# Substitutions in a nanobody against a UPF0033 domain-containing protein

The target is a UPF0033 domain-containing protein: MSDIQAAKILDLKGLPCPMPVVKMSQEIGSVNVGDIIEVHTTDPGSLSDFPAWAETSGNEVVDTEQGEFIKIFVKRNN

The starting nanobody, numbered sequentially along its chain: EVQLVESGGGLVQPGRSLTLSCAASGFTVSDYNTGWYRQAPGKQRELVAAIILGARLYADSVKGRFTISRDNAKNSIYLQMNSLRPEDTALYYCARIDHYYFDEEEDVWGQGTQVTVSS

A model of the two together, with the target as the first chain:
């Protein structure tokens, strides 16, 4: 288990890509700059979509975990 | 008034290409997330390609074959569809995707353009 503390957990399990990034982009304004959102996904495409989105949006994927489902830890940088 | 008008659909043989166009009016395409959805008969509408805060993202079923692009000068969005398959047959919609904290705005959809891939 990651010891990263998230400001919010966003459950996007079951959503096919690119929908997890769409939902994240709609939610990221609800946390402060510097905060981390813990995102839960099941589509393995999310592991490539989230870094691509982070690069163009100026945000950051700080960690990922793969288990029964995927956890992606996204830090809002702007 | 916000409008999206799709064009470029048609009947094509498998393996061929089509380019769909979407002319937007009433808003600036570069200020919003945008995308292409499709709906086949008896199926749910699905997002196949999107521009989300500058990232171009695709459904797994079209990745490597479809390319979304944007021309800000023409206020237009495009979908290049290569290596078309019968399962790509659908009504294709251009959409403005809701941005966070735009509570008074709704997603906007065009009327759609039919793409039929058949021998």

All structures and binding effects here are computed, not measured, and may be mistaken.

## L53Y

In the binder's CDR2, L53 rests against target W53 and S57 and makes a backbone hydrogen bond to T56. What happens to binding in the L53Y variant?

Prediction: It likely goes up, making this candidate the incumbent, the design that further substitutions build on. The pose shifts and Y53 settles against target V22 and S25. A longer side chain with a neutral polar tip may suit this partly polar surface.

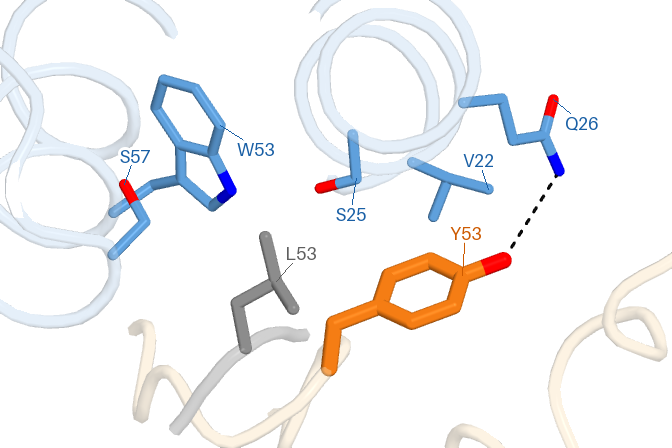
L53Y (old side chain gray, new orange) with target V22, S25, Q26, W53 and S57 (blue). Dashes in these pictures mark polar contacts in a single prediction; only those that persist from model to model count as bonds in the text.

## G54I/A55L/H99S

In CDR2, G54 grazes target T56 and A55 lies against target W53 and T56; in CDR3, H99 brushes target Q26. Any binding penalty from G54I/A55L/H99S?

Prediction: Yes, a large one, and no reliable pose emerges. Added bulk may crowd CDR2, though no single substitution can be blamed.

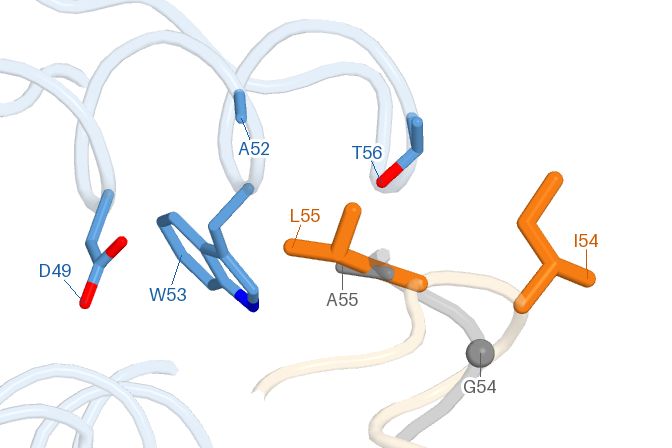
G54I/A55L with target D49, A52, W53 and T56.

## L57N

L57 in CDR2 sits against target V21 and D49. Relative to the incumbent, would L57N be expected to raise or lower binding?

Prediction: Lower it sharply, most likely. The binder finds no convincing placement, suggesting that leucine's shape and nonpolar surface matter here.

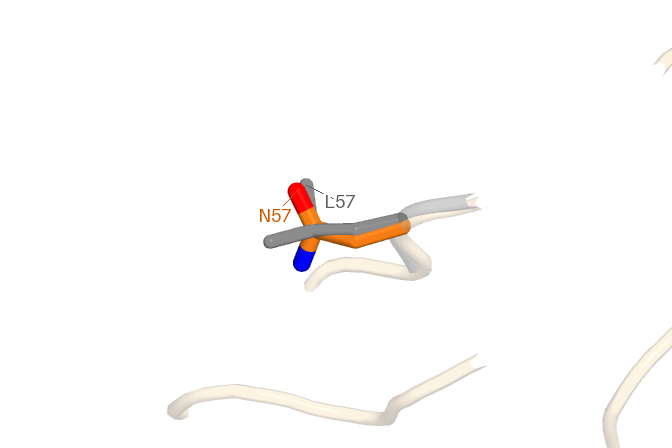
L57N, with the old binder laid onto the new pose and no target residue near enough to draw.

## L57M

Methionine offers another nonpolar side chain where L57 meets target V21 and D49. Would L57M be a gain or a loss for binding?

Prediction: A large loss, again without a dependable pose. Hydrophobicity alone seems insufficient; flexible, unbranched methionine may not reproduce leucine's fit.

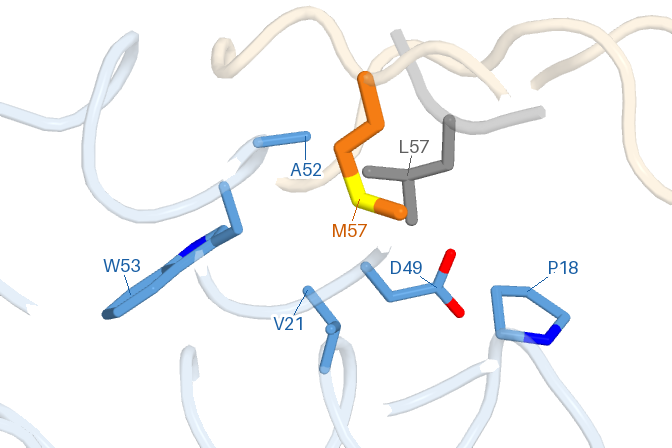
L57M with target P18, V21, D49, A52 and W53.

## I52Y

I52 in CDR2 nestles among target P18, V21 and V22. What happens to binding with I52Y?

Prediction: It likely drops steeply, and the pose becomes uncertain. Tyrosine is probably too large for this nonpolar patch.

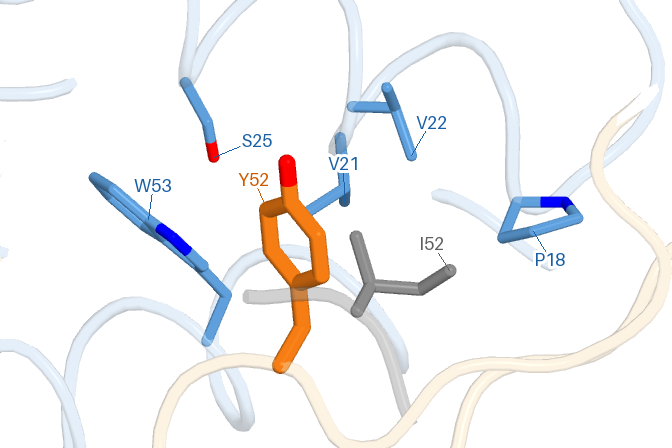
I52Y with target P18, V21, V22, S25 and W53.

## D103E

D103 in CDR3 only skims target K23. Any binding penalty from D103E?

Prediction: None to speak of, and no bonus either, so the incumbent stays. E103 holds no lasting target contact, which may be why lengthening the acid matters little.

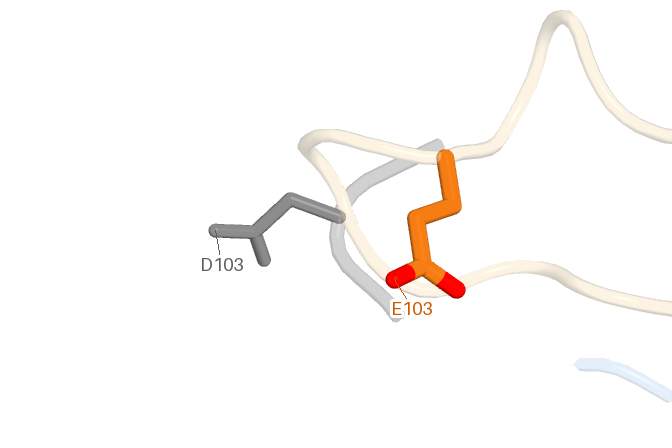
D103E, with the old binder laid onto the new pose and no target residue near enough to draw.

## A50L/Y53E/Y58I

Within CDR2, A50 meets target P18, Y53 leans on target V22 and S25, and Y58 grazes target D49. Would A50L/Y53E/Y58I be expected to raise or lower binding?

Prediction: Lower it greatly, most likely, leaving no trustworthy pose. Crowding at binder position 50 or a charge beside target V22 could contribute, but the effects cannot be separated.

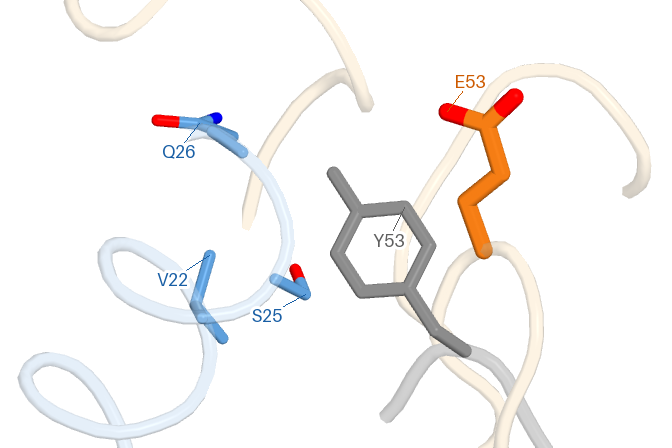
Y53E with target V22, S25 and Q26.

## N33F

N33 in CDR1 lightly touches target V22. Would N33F be a gain or a loss for binding?

Prediction: Neither one, and N33 is retained. F33 meets target S25 in a shifted pose, while binder Y53 trades target V22 for T56 and S57. The gains and losses may cancel.

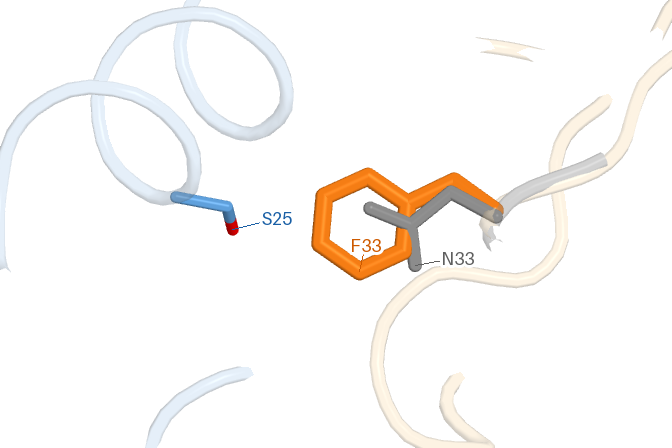
N33F with target S25, the old binder laid onto the new pose.

## Y53Q/Y101S/F102Q

Binder Y53 lies against target V22 and S25. In CDR3, Y101 has no stable partner and F102 brushes target Q26. What happens to binding with Y53Q/Y101S/F102Q?

Prediction: It likely goes up substantially, and this candidate becomes the incumbent. In a shifted pose, Q53 hydrogen-bonds to target W53, makes a backbone hydrogen bond to T56 and rests on S57. Neither new CDR3 residue holds a steady contact. Glutamine's amide plausibly helps, but the credit belongs to the three substitutions together.

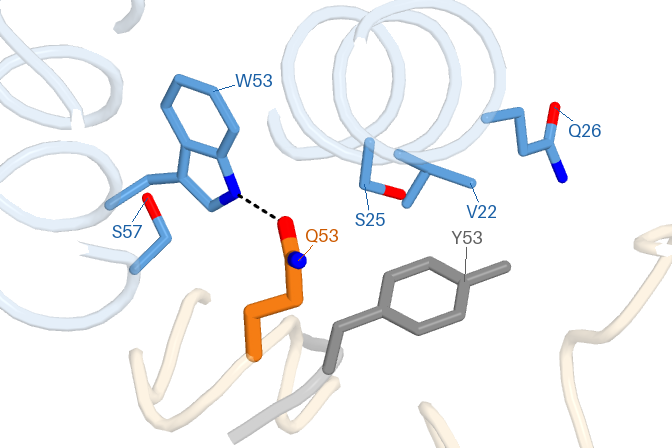
Y53Q with target V22, S25, Q26, W53 and S57.

## H99L

H99 in CDR3 now presses against target Q26. Any binding penalty from H99L?

Prediction: None; it's a bonus, and H99L joins the incumbent. L99 only skims target S25 and Q26, but binder I97 now reaches target V22, and binder S101 and Q102 gain backbone hydrogen bonds to target Q26 and K23, respectively. Leucine may act indirectly, letting the loop settle along this helix.

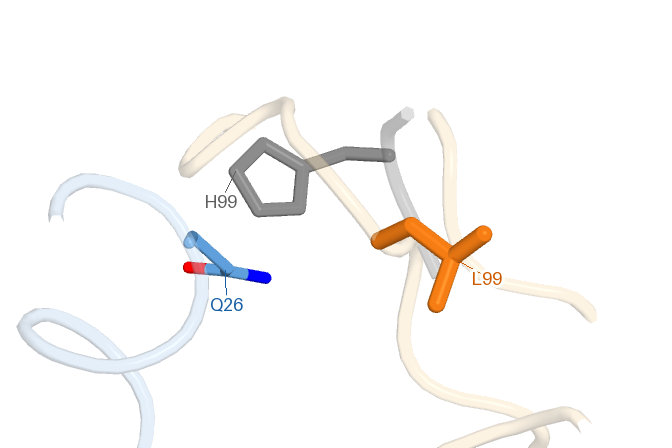
H99L with target Q26.

## Y58D

Y58 in CDR2 now has glancing contact with target C17 and P18. Relative to the incumbent, would Y58D be expected to raise or lower binding?

Prediction: Lower it sharply, most likely. D58 keeps the same faint contacts, so they do not explain the loss.

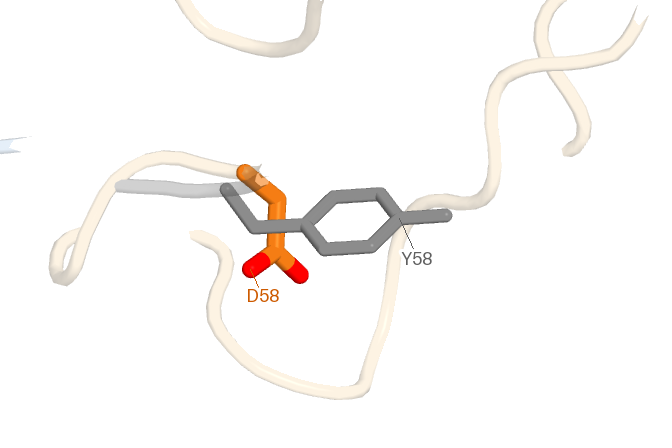
Y58D, with no target residue near enough to draw.

## L57Y

Binder L57 now fits against target P18, V21 and D49. Would L57Y be a gain or a loss for binding?

Prediction: A large loss. Y57 keeps those partners, adds target W53 and hydrogen-bonds to its backbone. However, binder I52 loses target V21 and W53, and binder Q53 loses target S57. The ring appears to make its contacts at its neighbors' expense.

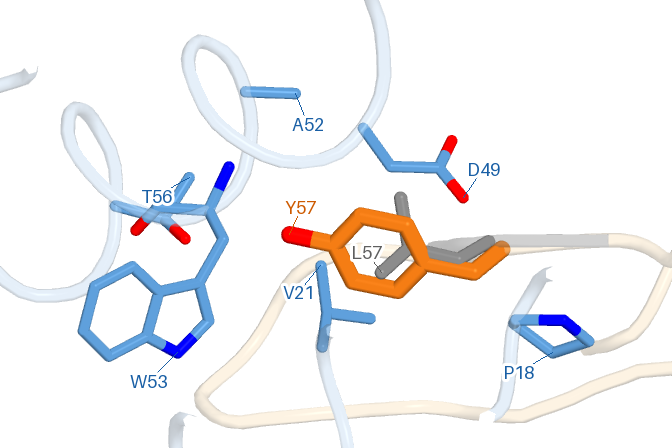
L57Y with target P18, V21, D49, A52, W53 and T56.

## L99F/Y100H/Q102S

In CDR3, L99 grazes target S25 and Q26, and Y100 brushes Q26 too. Binder Q102 lies along target K23 and Q26, with a backbone hydrogen bond to K23 and a hydrogen bond to E27. What happens to binding with L99F/Y100H/Q102S?

Prediction: It likely goes down. F99 sits more firmly on target S25 and Q26, but binder H100 and S102 hold no steady contact, and I97 leaves target V22. The combination may unseat the loop.

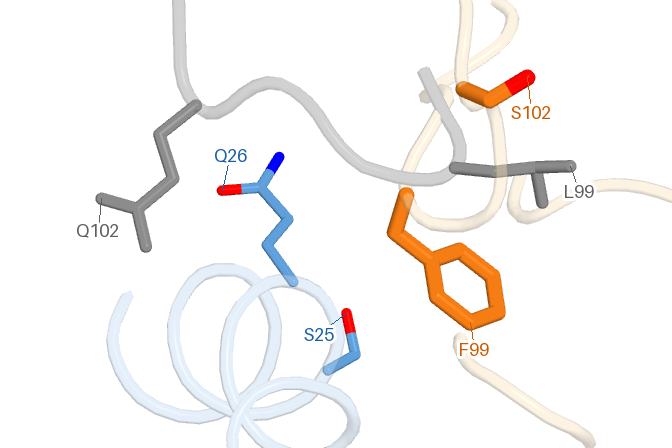
L99F/Q102S with target S25 and Q26, the old binder laid onto the new pose.

## A55E

A55 in CDR2 touches target W53 and makes a backbone hydrogen bond to T56. Any binding penalty from A55E?

Prediction: Yes, a heavy one, with no credible pose. A long, charged side chain probably fits poorly so close to the target helix.

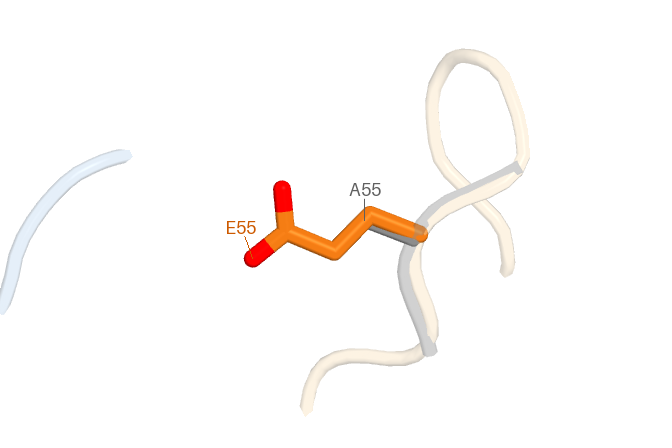
A55E, with the old binder laid onto the new pose and no target residue near enough to draw.

## N33H

N33 in CDR1 now hydrogen-bonds to target S25. Would N33H be expected to raise or lower binding?

Prediction: Lower it greatly, most likely. H33 merely grazes target S25, binder I97 loses target V22, and binder Q102 loses its bond to target E27. N33F may have been tolerated because that earlier incumbent had no such asparagine bond to lose.

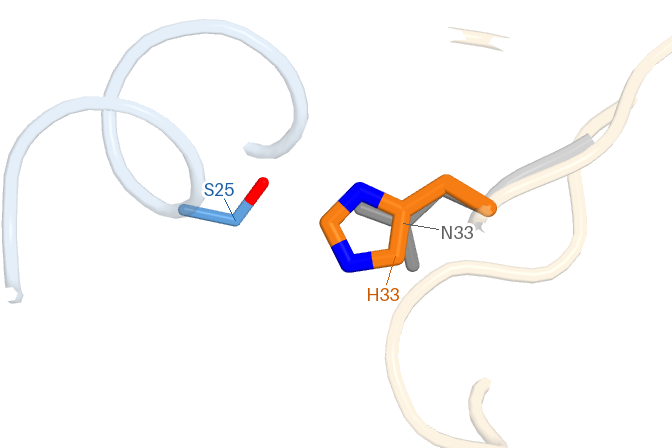
N33H with target S25.

## Y100P

Y100 in CDR3 makes only slight contact with target Q26. Would Y100P be a gain or a loss for binding?

Prediction: A loss. P100 rests on target Q26, but binder I97 leaves target V22, and the backbone hydrogen bonds of binder S101 and Q102 disappear. Proline's constrained backbone probably reshapes the loop.

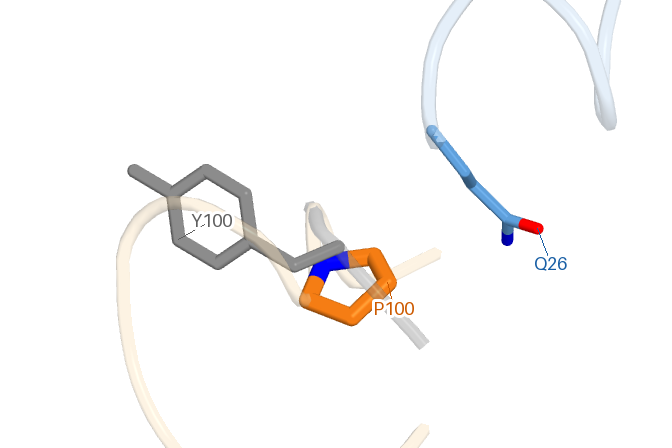
Y100P with target Q26.

## Q102A

Q102 in CDR3 lies along target K23 and Q26, hydrogen-bonding to K23 and E27. What happens to binding with Q102A?

Prediction: It likely stays put, and the incumbent stands. A102 keeps only the packing against target K23, suggesting that glutamine's hydrogen bonds add little, perhaps because water competes for them.

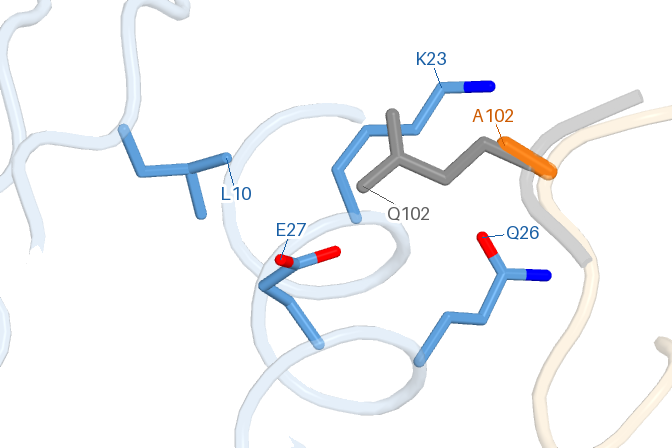
Q102A with target L10, K23, Q26 and E27.

## What this target wants from a binder

The best design overall carries L53Q/H99L/Y101S/F102Q and is predicted to bind far better than the start, with a confidently modelled interface: EVQLVESGGGLVQPGRSLTLSCAASGFTVSDYNTGWYRQAPGKQRELVAAIIQGARLYADSVKGRFTISRDNAKNSIYLQMNSLRPEDTALYYCARIDLYSQDEEEDVWGQGTQVTVSS

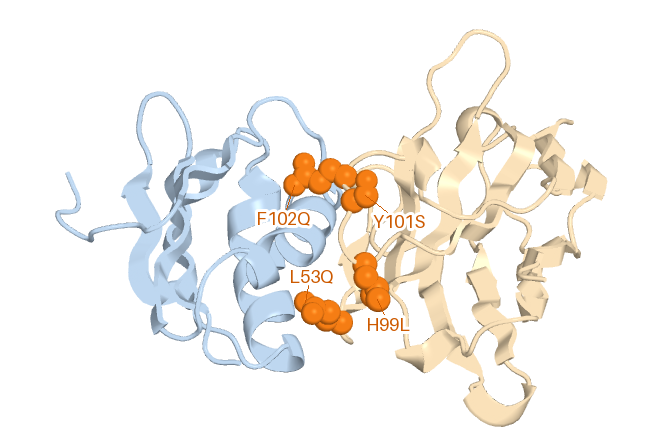
The final complex, target pale blue and binder pale orange, with the L53Q/H99L/Y101S/F102Q side chains as orange spheres.

The predictions favor a closely fitted CDR2. Branched, nonpolar I52 and L57 together cover target P18, V21, V22, D49 and W53, while framework L47 meets target P18 and M19. Small A55 and neutral, polar Q53 engage the target helix at W53, T56 and S57, although glutamine is tested only in combination.

Along the target helix from V22 to E27, they favor asparagine at binder position 33 and leucine at 99, with CDR3 making backbone hydrogen bonds to target Q26. Contact between binder I97 and target V22 tracks with better predicted binding, though I97 itself is never varied. Binder position 102 tolerates alanine, and 103 tolerates glutamate.

The predictions argue against tyrosine at binder position 52, asparagine, methionine or tyrosine at 57, acids at 55 or 58, histidine at 33 and proline at 100. They generally favor keeping neighboring residues seated over adding contacts at any one position.